# Tuning a minibinder against a putative pre-16S rRNA nuclease

One arginine stands out on this target, a putative pre-16S rRNA nuclease from a Clostridiales bacterium: it is the only basic residue in a site rich in acidic and hydrophobic side chains. All structures and binding effects here were computed, and none was tested experimentally.

Target sequence: MQYFRKMGIDYGKARMGVAFSDLSCTIASADHIYKTQTEEKDLQYFKSLIAQKSVNLVVFGLPLNADGTVCEMTEVVQSFANKLKDFANVEVAFQDERYTSFEAEEYLKEAGIKWEKRKELLDKVSAQIILQNYLDEHPKQ

Starting binder, 94 residues: MKLTEEEEKKEYLKKRRKPIEMQAQIVPILLAEITIDLARDIKDPEERKKKALQLLEEEAKTIKENAVIYKKAPGKNFDKALKKAEKYVDEKLQ

Co-folded model of the target and the binder:
Amino acid sequence: MQYFRKMGIDYGKARMGVAFSDLSCTIASADHIYKTQTEEKDLQYFKSLIAQKSVNLVVFGLPLNADGTVCEMTEVVQSFANKLKDFANVEVAFQDERYTSFEAEEYLKEAGIKWEKRKELLDKVSAQIILQNYLDEHPKQ
Amino acid sequence: MKLTEEEEKKEYLKKRRKPIEMQAQIVPILLAEITIDLARDIKDPEERKKKALQLLEEEAKTIKENAVIYKKAPGKNFDKALKKAEKYVDEKLQ
């Protein structure tokens, strides 16, 4: 039987957080921060990573205004995700991320991680939380 | 009934913490079954067992390194579940 991972992406114009699921697709783990480059380089980077990790679904955090309405970044993320779907032949999904940074910051504080280190980790942990929320809402996907 | 933004954040955090605790107890045995299946084509029984255990430990290491961030997930419950899963691999591949 072939096994796949799910990937989570916290998209950013300067930096993107990346997370992967375990092989049972149950628990998300933060993996790394990717420094955003050109769109062409970004798509190629993720296509290679998707193949390397046997990813069959990429979950993007969906940035929204606090009231849940769309903003400029919503369209930027959706555009990139749709291009990646076609370029890497992978499924994509979106996860509301309005409280993700708040959740990440609270977890890092509770873990005793100092302010300077928390700033370094926030995007990576946010990707983990984005993916974890998706997995919890879509069991066996 | 509409919640304030602060009330929404508090309810959100409560919802999130519970599933992580339960997941940590179940995942090691799920991974044990997957890693046994991943090693299915290794003919030598001792090498098959070693490979399955190696894969299980690699998956578990990644989870443990990230679980400390959650604090509310039971870390020692995960360790207990992992030891049971390793025993399961050892027994199944004897």

The binder's first helix ran from target Y99 and F102, past acidic E103, E110 and D136, to target Y3 and the loop spanning D22 to I27. Its second helix met that arginine, R5, and the following loop approached target Y107. Every swap below was made in the binder, and each variant was compared with the reference, the best design up to that point.

## The first helix and the loop after the second

In terms of predicted binding, R17->Q + L31->Q + Y70->F was a large step backward from the starting design. Q17 gave up a salt bridge to target E110, and Q31 traded packing on target D22 and L23 for a hydrogen bond to D22. F70, lacking a hydroxyl, lost its bond to target Q128 and shifted from Y107 to I27.

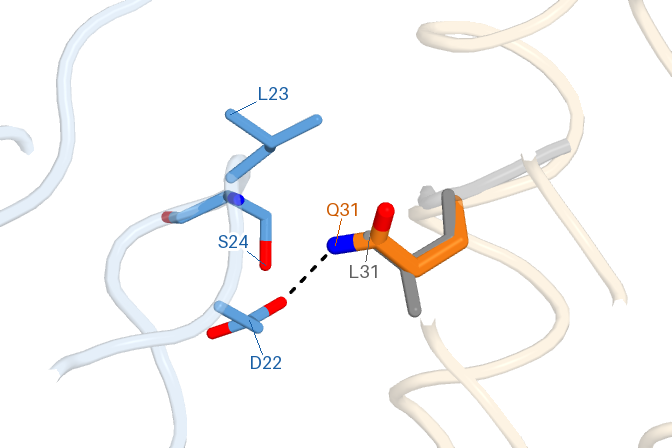
L31->Q beside target D22, L23 and S24, with the old side chain gray, the new one orange and target residues blue. The close-ups each come from a single predicted structure, whose polar contacts are dashed; only those that persist from model to model count as bonds in the text.

P19->I + L38->M + Y70->L strengthened modelled binding, and this variant became the reference. Flexible M38 kept target Y3 and also reached L23, a plausible benefit. I19, like the proline, only grazed target D136. L70 gave up the tyrosine's contacts for a light touch on target I27, so those contacts appeared dispensable.

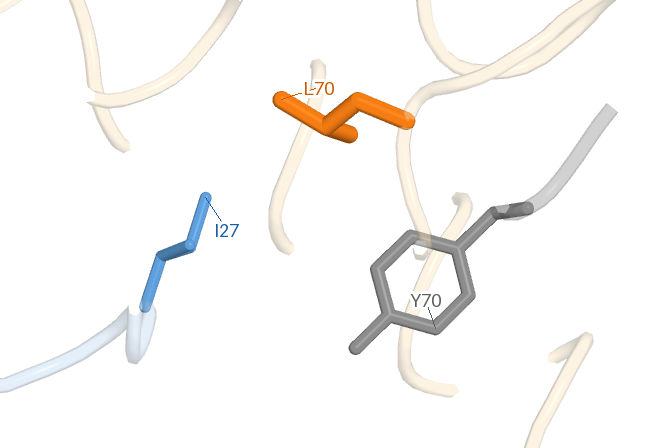
Y70->L near target I27, with the old binder laid onto the new pose.

## Around target R5 and L23

The R17->L + L30->W + E59->P variant was predicted to bind far less strongly than the reference, and could not be placed reliably. It removed salt bridges to target E110 and R5 and put a bulky ring where L30 had met target S24. Proline may also have disturbed the second helix.

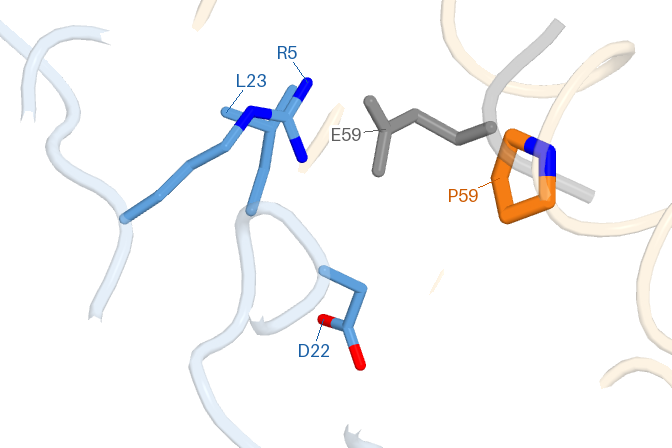
E59->P near target R5, D22 and L23, overlaid on the earlier design's pose.

For computed binding, I34->W + E59->Y + I69->T was a major setback, again leaving the binding geometry uncertain. I34 had nestled against target Y3, L23 and S24, perhaps too closely for tryptophan, and I69 had rested on target Y107 and Q132. Tyrosine could not supply E59's charge opposite target R5.

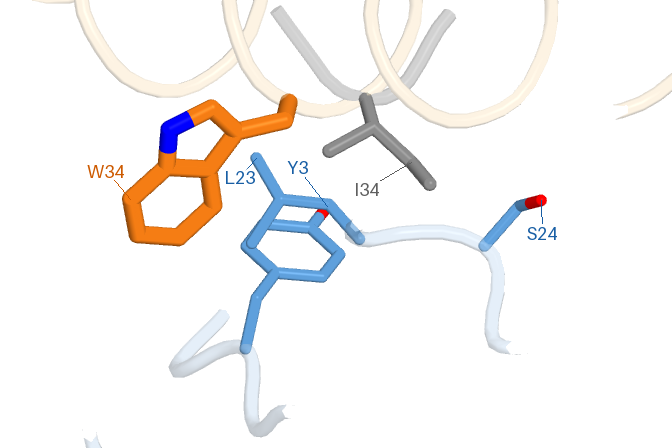
I34->W near target Y3, L23 and S24, overlaid on the earlier design's pose.

E8->L + L13->I + E59->P sharply weakened predicted binding. P59 lay against target D22 and I27, without the R5 salt bridge or the hydrogen bond to L23's backbone. I13 lost target F102 and E103, while position 8 had little contact either way.

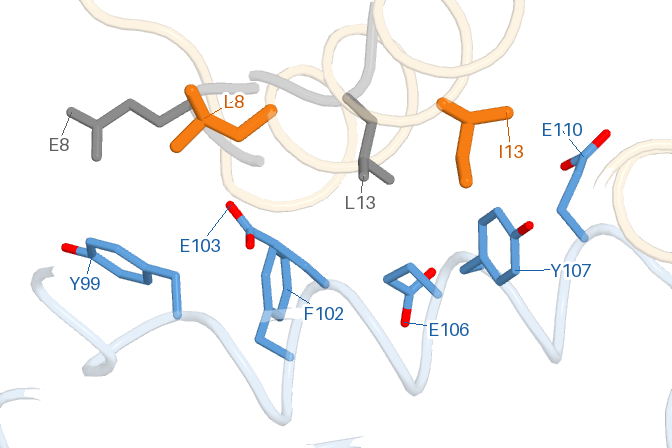
L13->I and E8->L near target Y99, F102, E103 and Y107.

## Along the target's helices

The M38->L + N66->S + V68->K variant bound less strongly than the reference in the model. L38 lost target L23, although S66 made hydrogen bonds to target A30 and Q128. V68 had packed on target Y107 and L108, with its backbone bonded to Q128; lysine held none of this, suggesting a poor fit to that hydrophobic patch.

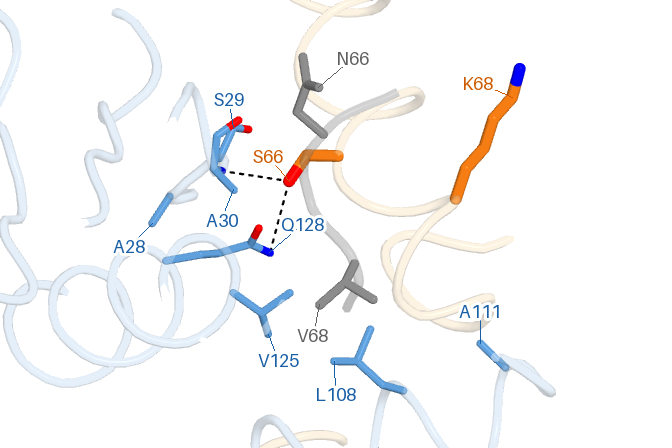
N66->S and V68->K near target S29, A30, L108 and Q128.

In predicted binding, K9->V + L13->I + V27->T was neither a clear gain nor a loss. V9 covered target Y99 as well as F102, T27 hydrogen-bonded to target T26, and I13 kept only target E103 and E106. Since isoleucine was tolerated here, E59->P looked the likelier cause of the earlier drop involving L13->I.

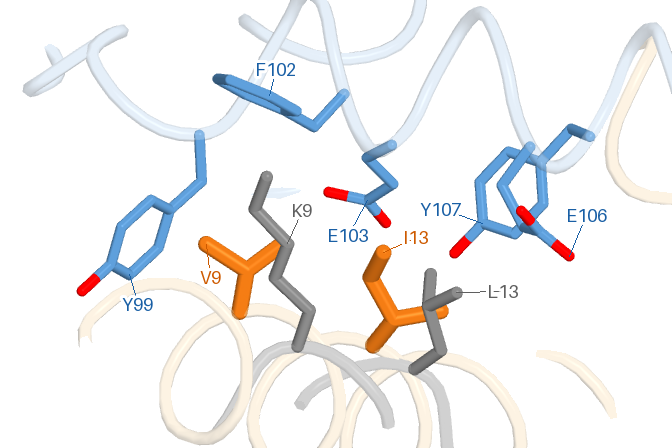
L13->I and K9->V near target Y99, F102, E103 and E106.

R17->L + L30->Y + V68->M reduced expected binding. L17 exchanged the salt bridge with target E110 for packing on Y107, Y30 scarcely reached target S24, and M68 found no stable partner. Binder Y12 also lost its hydrogen bonds, so several losses may have added up.

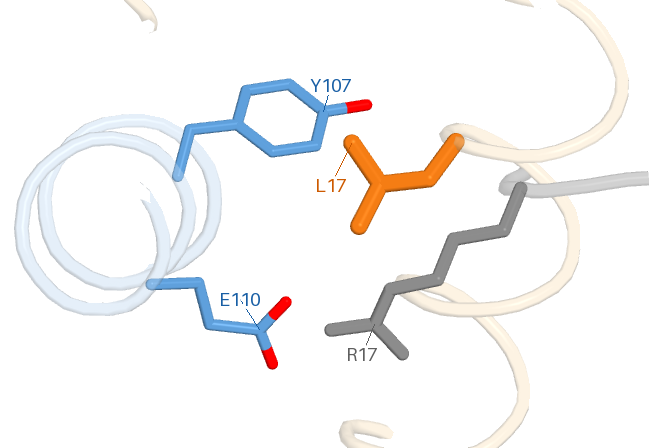
R17->L beside target Y107 and E110.

The R17->I + I19->E + I63->L variant was modelled as binding much more weakly than the reference. I17 likewise settled on target Y107 without a salt bridge, and E19 brought negative charge close to target D136. L63 kept target I27 but lost D22, while binder R16 lost its bridge to target E103.

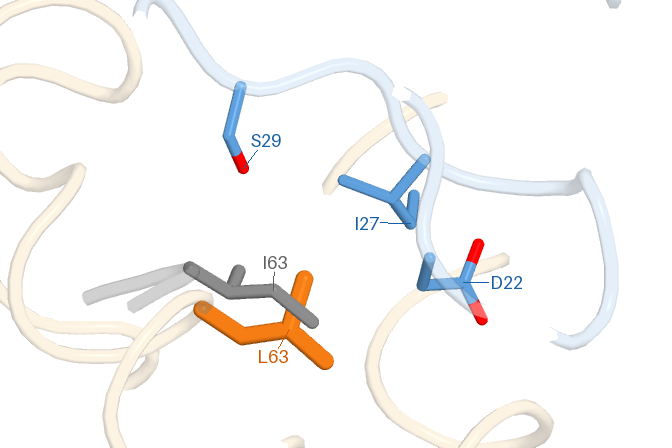
I63->L near target D22, I27 and S29.

For computed binding, L13->M + Q23->N + A67->L was about level with the reference. M13 preserved all of leucine's packing, from target F102 to Y107. The shorter N23 kept a hydrogen bond to target D136 but not Q132, and L67 lost alanine's contact with target S29, at no evident net cost.

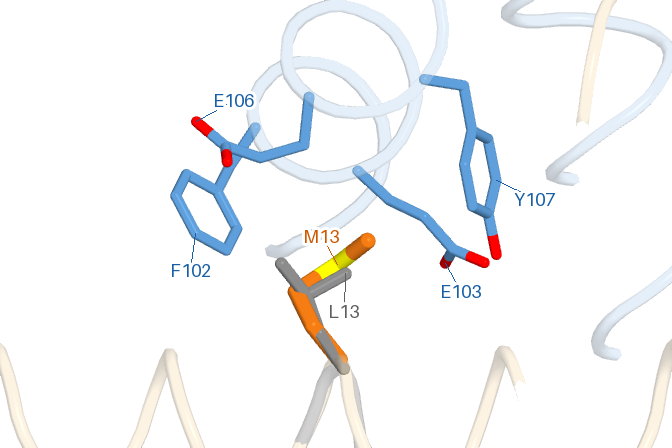
L13->M against target F102, E103, E106 and Y107.

## Around target D22, T26 and I27

L30->I + I63->D + I69->L greatly weakened predicted binding. D63 still lay against target D22 and I27, but now set one carboxylate beside another, a likely source of repulsion. I30 loosened from target S24, and L69 merely brushed target Y107, where isoleucine had packed.

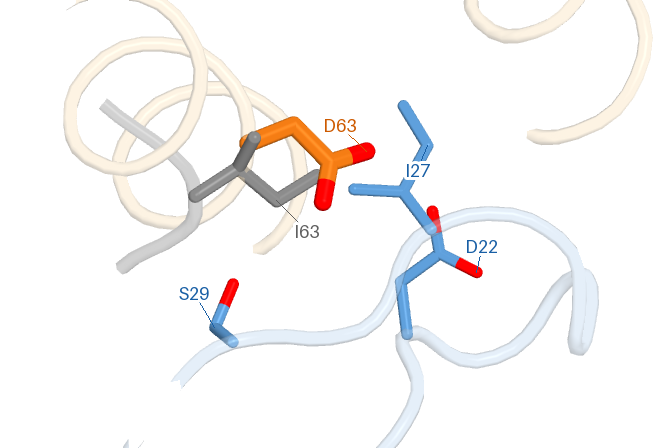
I63->D near target D22, I27 and S29.

The K10->Q + Q23->K + V27->A variant was predicted to bind more strongly and became the new reference. K23 replaced hydrogen bonds to target Q132 and D136 with a salt bridge to D136, a natural match for this acidic surface. Small A27 retained target T26 and I27, perhaps allowing a closer fit, and Q10 only skimmed target F102. The gain could not be assigned to any one swap.

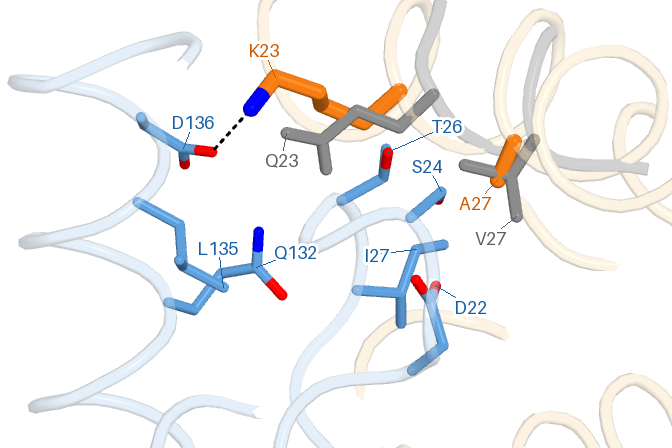
Q23->K and V27->A near target T26, I27, Q132 and D136.

## The hydrophobic patches and the acidic surface

In modelled binding, K23->R + R40->K + V68->I was no real advance or retreat. R23 kept the salt bridge to target D136, and position 40 stayed marginal to target M1. I68 preserved valine's contacts and added packing on target V125 and Q128, without evident benefit.

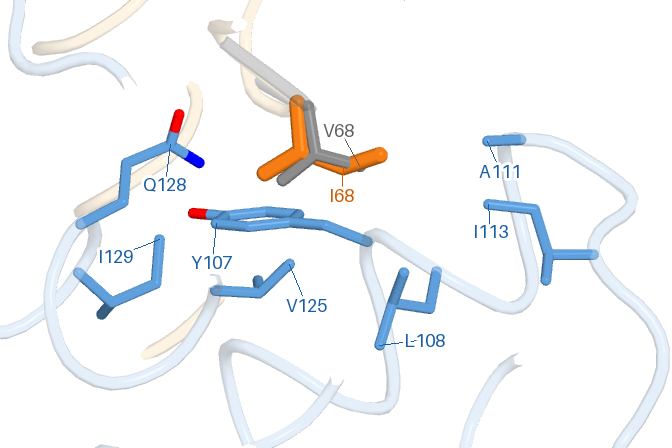
V68->I among target Y107, L108, V125 and Q128.

L13->S + E59->W + V68->M cut predicted binding severely, and no dependable complex emerged. Serine offered little to replace L13's packing on target F102, tryptophan removed the charge facing target R5, and methionine had already failed to settle at position 68.

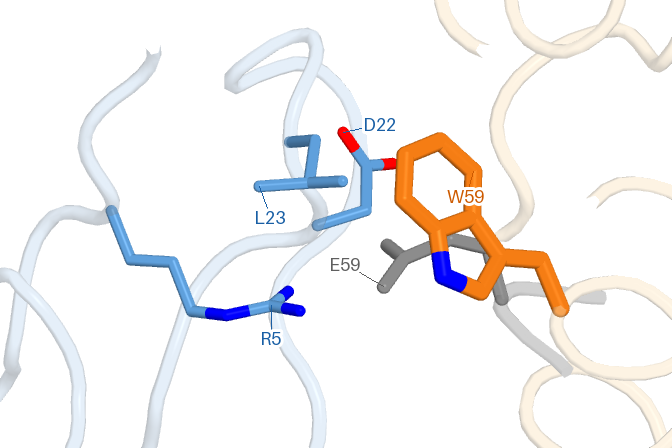
E59->W near target R5, D22 and L23, overlaid on the earlier design's pose.

The Q10->R + Y12->D + R16->E variant bound less strongly than the reference in the calculation. R10 gained a salt bridge to target E106, but D12 lost tyrosine's packing and its hydrogen bonds to target E103 and N133. R16 had bridged target E103 and D136; E16 instead faced D136 with like charge. Two new acids probably suited this surface poorly.

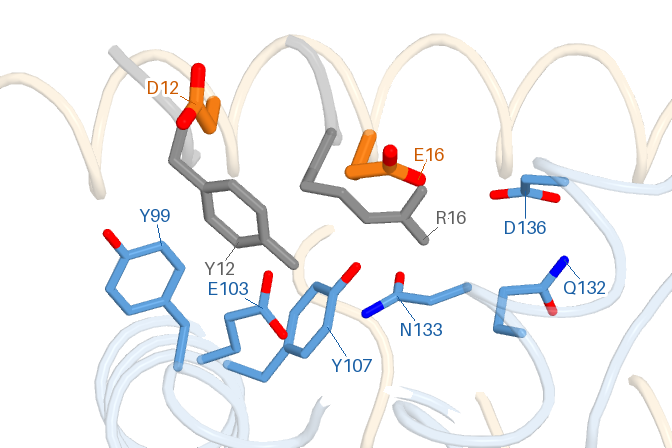
R16->E and Y12->D near target Y99, E103, N133 and D136.

For expected binding, T4->S + L30->K + E86->K was roughly even with the reference. Positions 4 and 86 made no lasting contact with the target. K30 packed on target S24, which leucine by then only grazed, suggesting that this position did not need a hydrophobic residue.

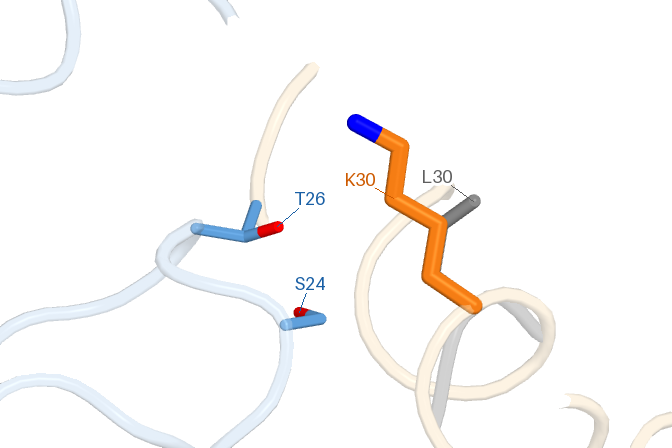
L30->K beside target S24 and T26.

Q10->E + V68->I + E91->K left predicted binding essentially as it was. E10 and K91 stayed clear of the target. I68 again added target V125 and Q128, supporting the inference that either valine or isoleucine fitted here.

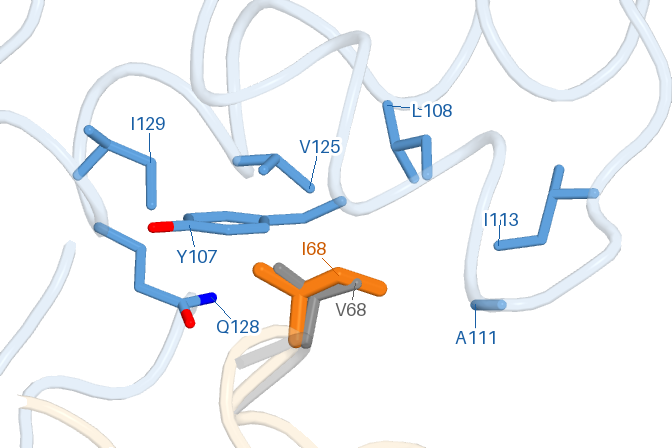
V68->I beside target Y107, L108, V125 and Q128.

The K9->T + L13->R + E59->W variant was predicted to bind far more weakly than the reference, with no trustworthy placement. K9 and L13 had both packed on target F102, and E59's pairing with target R5 was removed again. Every variant lacking E59 fared much worse, although none changed it alone.

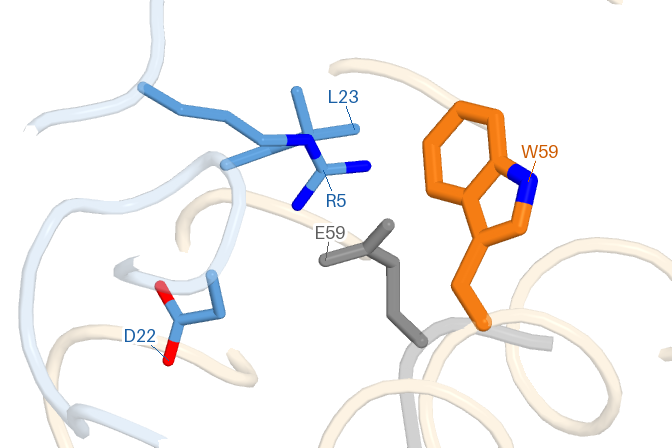
E59->W against target R5, D22 and L23, overlaid on the earlier design's pose.

## The whole interface

The best design carried P19->I + L38->M + Y70->L and K10->Q + Q23->K + V27->A. It was predicted to bind better than the start, with a confidently modelled interface.

Final binder: MKLTEEEEKQEYLKKRRKIIEMKAQIAPILLAEITIDMARDIKDPEERKKKALQLLEEEAKTIKENAVILKKAPGKNFDKALKKAEKYVDEKLQ

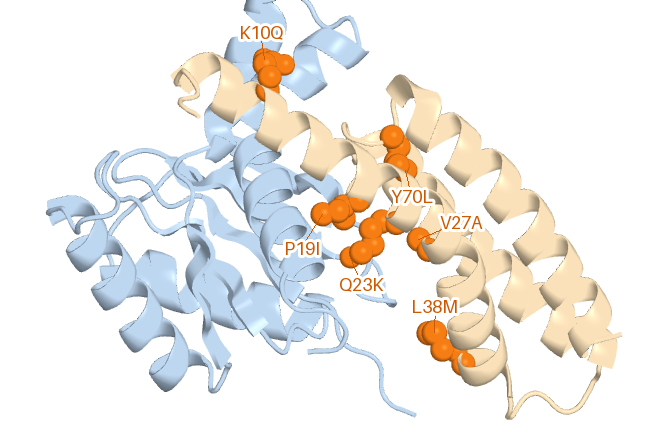
The final complex, with the target pale blue, the binder pale orange and side chains that differ from the start as orange spheres.

Because swaps came in groups, the preferences at single positions remained inferences. Above all, the predictions favored matching charges: binder E59 against target R5 and the L23 backbone, R16 between target E103 and D136, R17 against target E110, and lysine or arginine at 23 against target D136.

They also favored Y12 for packing and hydrogen bonding, and leucine, methionine or isoleucine at 13. Binder L31, I34, M38 and I63 covered target Y3 and the D22 to I27 loop, where alanine sufficed at binder position 27. Target Y107 was best met by a beta-branched valine or isoleucine at 68, alongside I69.

The predictions argued against replacing E59 or R17, placing acids at 12, 16, 19 or 63, and using long, flexible side chains at 68. Extra contacts alone did not ensure better modelled binding.